Biochemist: The target is YhjD from Bacillaceae: MRYLNEDELRLASRFLFLSMAITVIKQDLELIEQEKIFKIKEPYLRLLQKMQHVATIERRHLRKQMTDQHLQVITYEKTDSFTSFLFICKGKEEKRNYFNPAIRKKVEIIIHELMQTVAAPSRV

The starting nanobody, numbered sequentially along its chain, is: QLQLVESGGGLVQAGGSMRLSCAASGSITGYFMGWHRQAPGKQRELVAAIRDGETYYDDSVKGRFTISRDNTKNTVYLQMNSLKVEDTAVYYCARYDDERGEWAYWGQGTQVTVSS

Predicted structure:
Amino acid sequence: MRYLNEDELRLASRFLFLSMAITVIKQDLELIEQEKIFKIKEPYLRLLQKMQHVATIERRHLRKQMTDQHLQVITYEKTDSFTSFLFICKGKEEKRNYFNPAIRKKVEIIIHELMQTVAAPSRV
Amino acid sequence: QLQLVESGGGLVQAGGSMRLSCAASGSITGYFMGWHRQAPGKQRELVAAIRDGETYYDDSVKGRFTISRDNTKNTVYLQMNSLKVEDTAVYYCARYDDERGEWAYWGQGTQVTVSS
């Protein structure tokens, strides 16, 4: 049974996929720091660090909104094709089974948005 | 709303080939479209999915099945080669709802029966 309204689902989903994007950025920072293929690493590290910072600020705001609305999302089960999440709102639970390639695409879109945000030129 | 109509199913001998079609009443551009199947007494399972140029296949059909689409006809295809008896199922077409995180807009299904 579906208990979350559209706004609640949008909020919890944004928090979920942004949290995944933060994890990806953190892992990529570690990998790039260790890689010897790059002749010059600093611009890429600074880009990822700025993206991590902006994303972490947004996640903090989303967490507050979720707490105020008694929303929570928890990873329930992961398989090769699907990942299940438990969405909890005011004590009621709703399980959603996401197609893994669709999750990846949502995370990629968020990373792209973060890149555009931190790389945007001044408008002057 | 969006309506999906499958066709092309039927009876085929093991080792044979069959092509399924899924005609959509609206645009499929930018959406994951998926072929699912349900064998008797089993749960429905995803077989293959496609969005633009990106494809996914279940391991049980990889190398034998090919999903494709024609955006000008709003149609998705499933080419099934080297068919096995265990491929016998009702095959369903669906469109993934990115906002809700679930497959939606299901067709009625088409029966595929593979005889030994």

Structural biologist: All the structures and outcomes here are computed, not measured.

Biochemist: What happens with phenylalanine in place of the binder's Tyr56 and aspartate in place of Gly101?

Structural biologist: That ranks far lower than the start, with no reliable pose. Tyr56 lies against the target's Phe99 and hydrogen-bonds to its Ser81, and phenylalanine lacks the hydroxyl for that bond. Gly101 only grazes target Asn97 and Tyr98. Either mutation could be responsible.

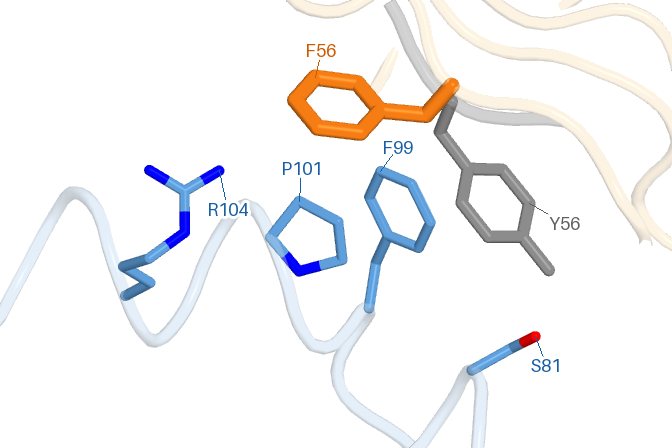
Phenylalanine (orange) in place of Tyr56 (gray), overlaid on the earlier pose, with target Ser81 and Phe99 (blue). Only one of the repeated predictions is pictured each time, with dashes for its possible hydrogen bonds; the description keeps to bonds found in a majority of the models.

Biochemist: And leucine in place of Phe32, with threonine in place of Gly101?

Structural biologist: It comes out far behind in the prediction, without a convincing placement. Phe32 rests on target Phe99, Pro101 and Ala102, a nonpolar patch that leucine may cover less well than a ring.

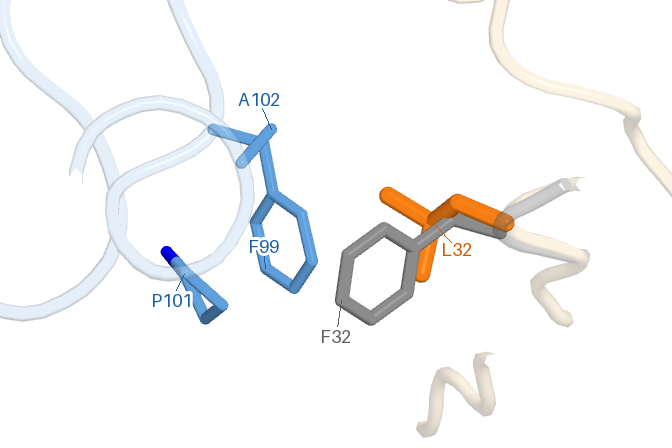
Leucine in place of Phe32, overlaid on the earlier pose, with target Phe99, Pro101 and Ala102.

Biochemist: What about tryptophan in place of Phe32 and arginine in place of Glu54?

Structural biologist: This ranks higher and becomes the running best. Tryptophan covers the same patch with a larger ring system. Position 54 trades a salt bridge with target Arg104 for one with Glu108, although Arg104 is now a nearby like charge. The binder also gains a Gly30 backbone hydrogen bond and an Asp98 salt bridge, both to target Lys105. Neither mutation can take sole credit.

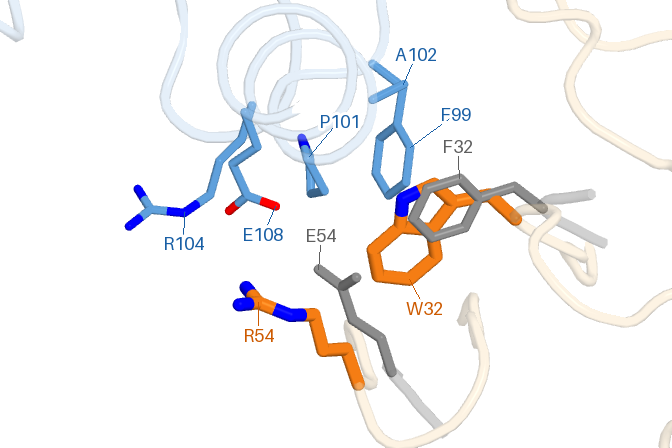
Tryptophan in place of Phe32 and arginine in place of Glu54, with target Phe99, Arg104 and Glu108.

Biochemist: Building on that, valine in place of Trp32 and tryptophan in place of Gly101?

Structural biologist: Binding is predicted to be far weaker, and the pose is uncertain. Valine probably leaves much of the target's Phe99 patch uncovered, while tryptophan may crowd the glycine's spot in CDR3.

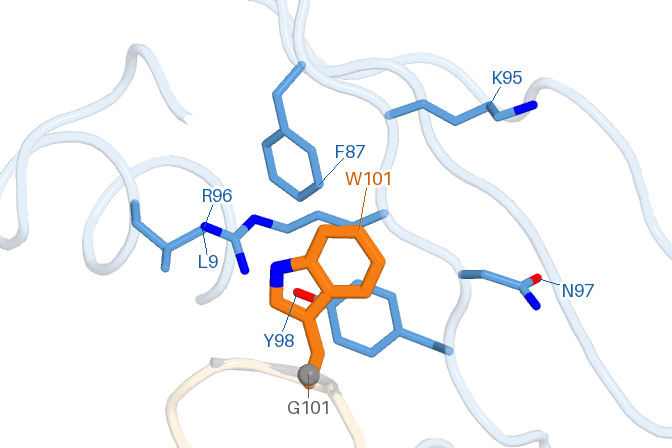
Tryptophan in place of Gly101, overlaid on the earlier pose, with target Asn97 and Tyr98.

Biochemist: Phenylalanine in place of Tyr56, with tyrosine in place of Arg100?

Structural biologist: The pair ranks far lower, with no dependable pose. Arg100 hydrogen-bonds through its backbone to target Arg96, despite their like charges. Any relief from removing that charge appears outweighed, perhaps by losing the Tyr56 hydroxyl again.

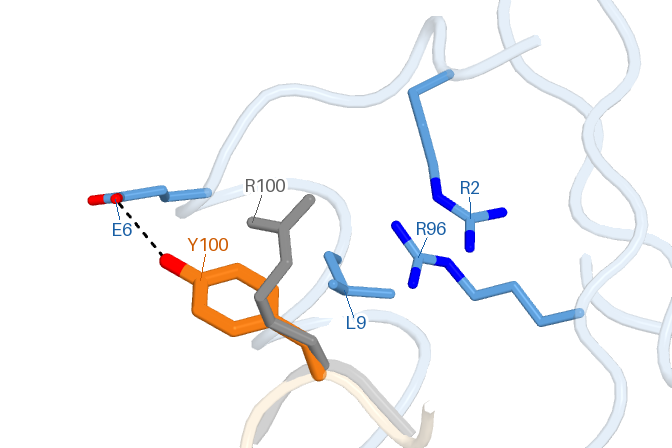
Tyrosine in place of Arg100, with target Arg2, Glu6 and Arg96.

Biochemist: How about isoleucine in place of Gly30 and lysine in place of Arg54?

Structural biologist: That falls far behind in the prediction and cannot be placed reliably. Isoleucine may distort the backbone that bonds to target Lys105. Lysine keeps the charge but may not reproduce arginine's bridge to target Glu108.

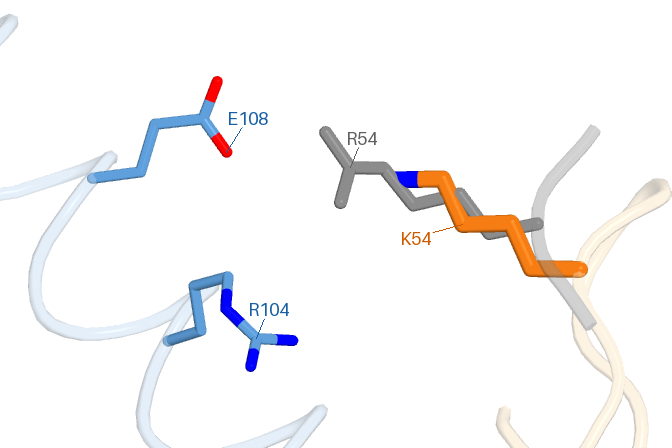
Lysine in place of Arg54, with target Arg104 and Glu108.

Biochemist: Asparagine in place of Tyr56, and tyrosine in place of Glu102?

Structural biologist: It is predicted to bind far more weakly, with no clear pose. Asparagine has no ring to lay against target Phe99, and neutral tyrosine cannot replace Glu102's salt bridges to target Arg2 and Arg96.

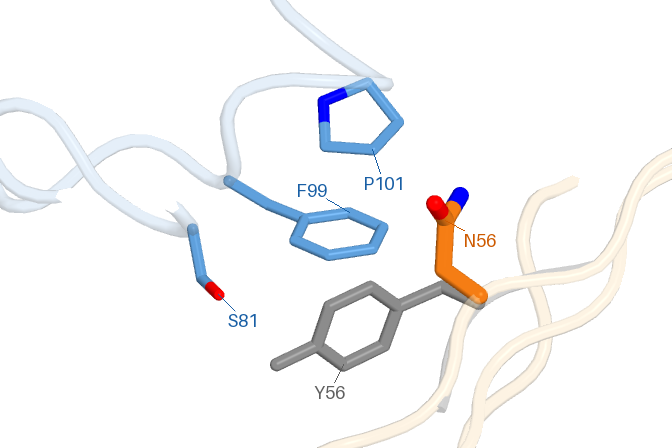
Asparagine in place of Tyr56, overlaid on the earlier pose, with target Ser81 and Phe99.

Biochemist: What of aspartate in place of Tyr31 and glutamate in place of Arg100?

Structural biologist: They rank lower. Tyr31 only brushes target Lys105, whereas aspartate forms a salt bridge with it. Glu100 keeps the backbone bond to target Arg96 and adds a salt bridge, while the binder's Glu102 loses its own to that arginine. The charges look better matched, so these contacts don't explain the drop.

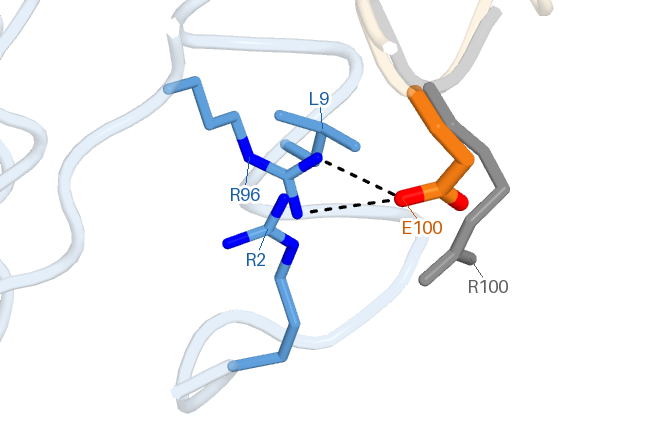
Glutamate in place of Arg100, with target Arg2 and Arg96.

Biochemist: Tryptophan in place of Tyr96, with tyrosine in place of Glu102?

Structural biologist: The prediction puts it far behind, without a trustworthy pose. The binder's Tyr96 sits against target Phe99 and Ala102 and hydrogen-bonds to the Phe99 backbone. Tryptophan may not fit that geometry, and Glu102's charge is gone too.

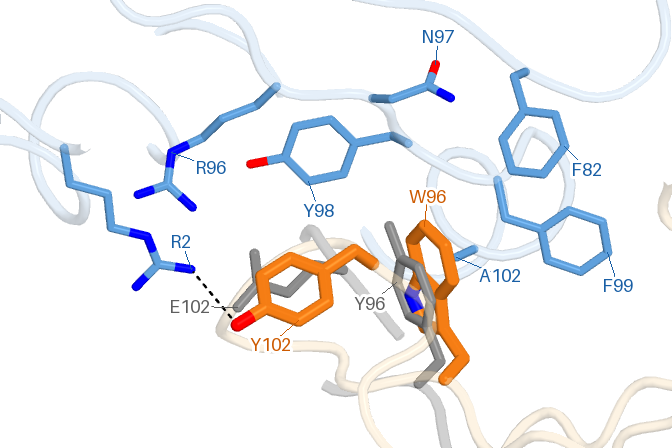
Tryptophan in place of Tyr96 and tyrosine in place of Glu102, with target Arg2, Arg96 and Phe99.

Biochemist: And phenylalanine in place of Tyr31, with arginine in place of Tyr96?

Structural biologist: This is predicted to bind more weakly. Phe31 makes no lasting contact. The arginine bonds to the backbone of target Asn97 instead of Phe99 and gives up tyrosine's packing. The binder's Trp32 loses target Pro101 and Ala102, and Gly30 loses its hydrogen bond. New contacts, from Asp98 to target Ala102 and Arg100 to target Glu6, apparently don't compensate.

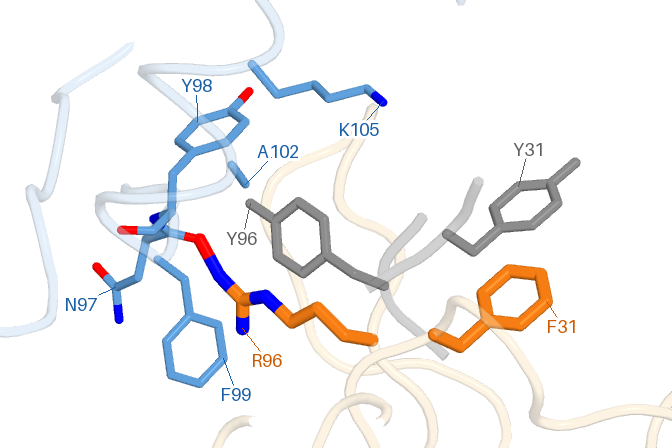
Arginine in place of Tyr96 and phenylalanine in place of Tyr31, with target Asn97, Phe99 and Lys105.

Biochemist: Glutamine in place of Asp98, and tyrosine in place of Glu102?

Structural biologist: That ranks far lower, and its placement is unresolved. Both mutations remove acids that pair with the target's Lys105, Arg2 or Arg96, so lost charge pairing is a plausible cause.

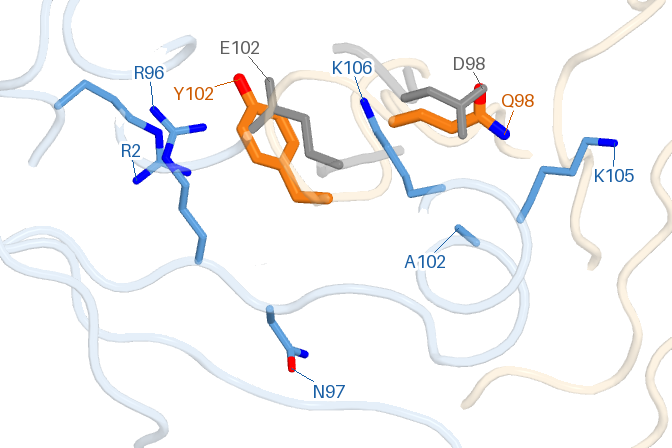
Glutamine in place of Asp98 and tyrosine in place of Glu102, with target Arg2, Arg96 and Lys105.

Biochemist: What about aspartate in place of Arg100 and asparagine in place of Gly101?

Structural biologist: It comes out far behind in the prediction, with no settled pose. An acid might seem suited to target Arg96, but the round with glutamate there also ranks lower. Glycine may permit a loop shape that other residues disfavor.

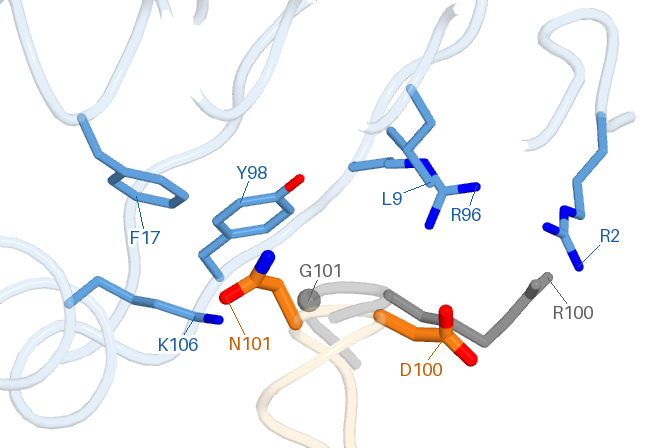
Aspartate in place of Arg100 and asparagine in place of Gly101, with target Arg96 and Tyr98.

Biochemist: Arginine in place of Asp98, with threonine in place of Arg100?

Structural biologist: Predicted binding is far weaker, and no reliable pose emerges. Reversing Asp98's charge would turn attraction to target Lys105 into repulsion, though threonine could also disturb the backbone bond to target Arg96.

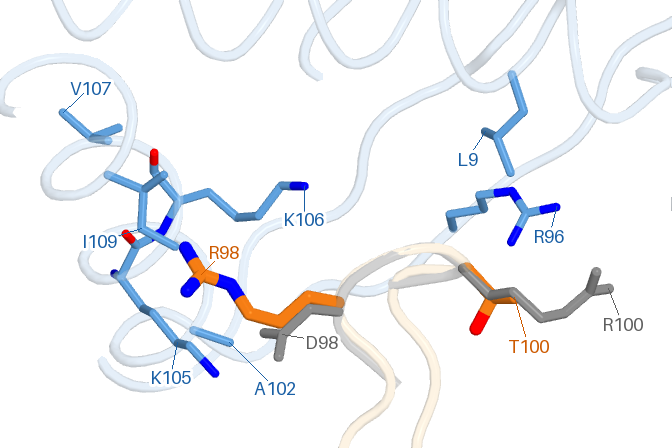
Arginine in place of Asp98 and threonine in place of Arg100, overlaid on the earlier pose, with target Arg96 and Lys105.

Biochemist: Tyrosine in place of Arg51, and phenylalanine in place of Trp103?

Structural biologist: This ranks far higher and becomes the running best. Tyr51 lies against target Lys105, as the arginine does, and Phe103 keeps tryptophan's contact with target Phe99. The binder's Glu102 loses its bridge to target Arg96. A neutral ring may suit the lysine better than a positive side chain, but the contacts don't explain so large a gain, and the mutations are never separated.

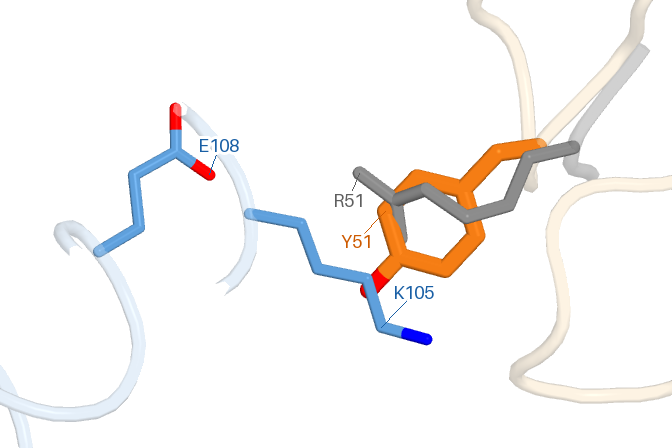
Tyrosine in place of Arg51, with target Lys105 and Glu108.

Biochemist: From there, glutamate in place of Asp98 and leucine in place of Gly101?

Structural biologist: The pair lands far behind in the prediction, its pose in doubt. Glutamate keeps the charge facing target Lys105, so its extra length or leucine's bulk may be the difficulty.

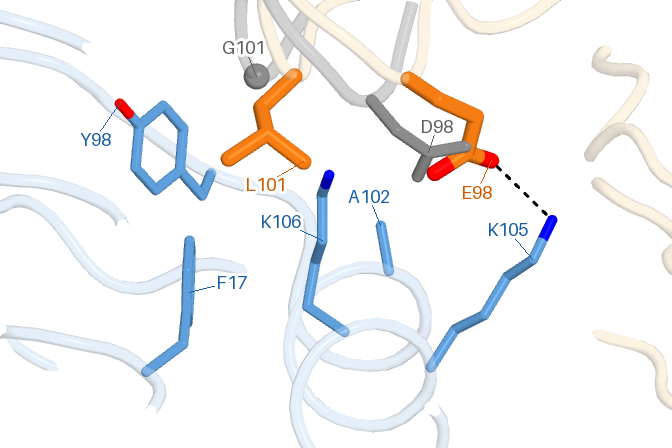
Glutamate in place of Asp98 and leucine in place of Gly101, with target Tyr98 and Lys105.

Biochemist: Tyrosine in place of Arg54, again with leucine in place of Gly101?

Structural biologist: It ranks far lower, with no credible placement. Tyrosine cannot form the salt bridge to target Glu108, and leucine may crowd target Tyr98, which glycine only skims.

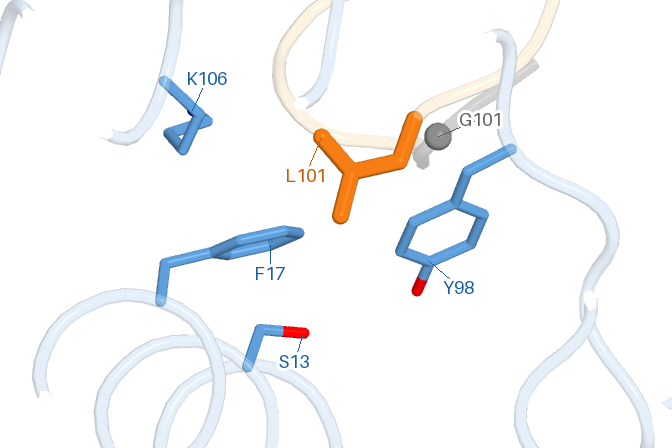
Leucine in place of Gly101, with target Phe17, Tyr98 and Lys106.

Biochemist: And valine in place of Trp32, with isoleucine in place of Tyr96?

Structural biologist: That is predicted to bind far more weakly, without a dependable pose. In the running best, both rings press on target Phe99 and Ala102 and hydrogen-bond to the target backbone, Trp32 at Pro101 and Tyr96 at Phe99. Smaller aliphatic side chains offer less surface and neither bond.

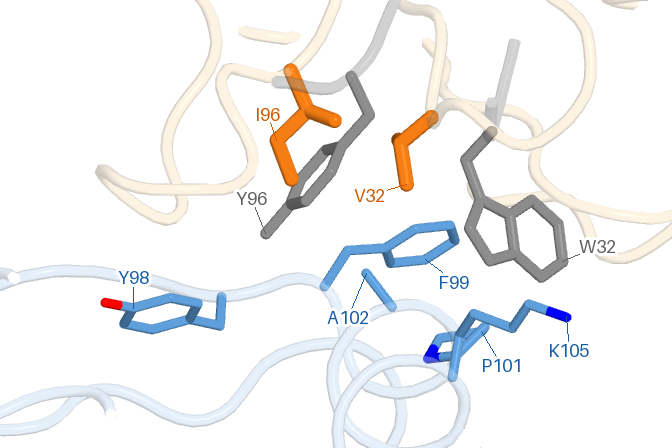
Valine in place of Trp32 and isoleucine in place of Tyr96, with target Phe99, Pro101 and Ala102.

Biochemist: Which design is best overall?

Structural biologist: The one carrying Trp32, Tyr51, Arg54 and Phe103. It ranks far higher than the start, with moderate confidence in its predicted interface: QLQLVESGGGLVQAGGSMRLSCAASGSITGYWMGWHRQAPGKQRELVAAIYDGRTYYDDSVKGRFTISRDNTKNTVYLQMNSLKVEDTAVYYCARYDDERGEFAYWGQGTQVTVSS

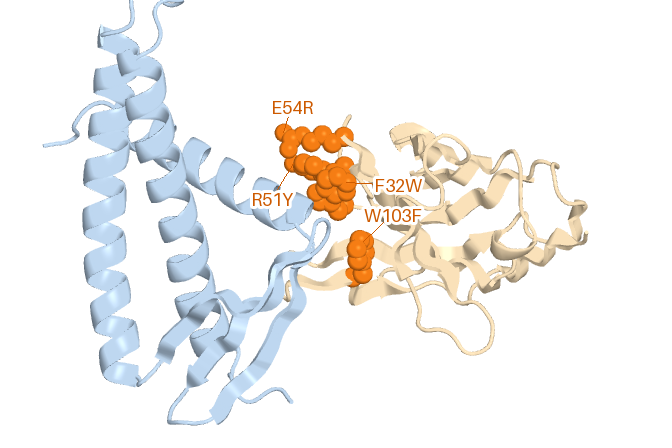
The final complex, with the target pale blue, the binder pale orange and the mutated side chains as orange spheres.

Biochemist: So what does this target want from a binder?

Structural biologist: The predictions favor surrounding target Phe99 with the binder's aromatic Trp32, Tyr56, Tyr96 and Phe103, supported by nonpolar Leu46 and Ala49. The first three also supply hydrogen bonds. Around that core, they favor Tyr51 and acidic Asp98 against target Lys105, basic Arg54 facing target Glu108, and acidic Glu102 facing target Arg2.

They disfavor designs that lose the rings at binder positions 32 or 96, the Tyr56 hydroxyl or those acids, or that replace Arg100 or Gly101. Extra salt bridges don't guarantee a gain. Because every round pairs two mutations, each single-position preference remains an inference.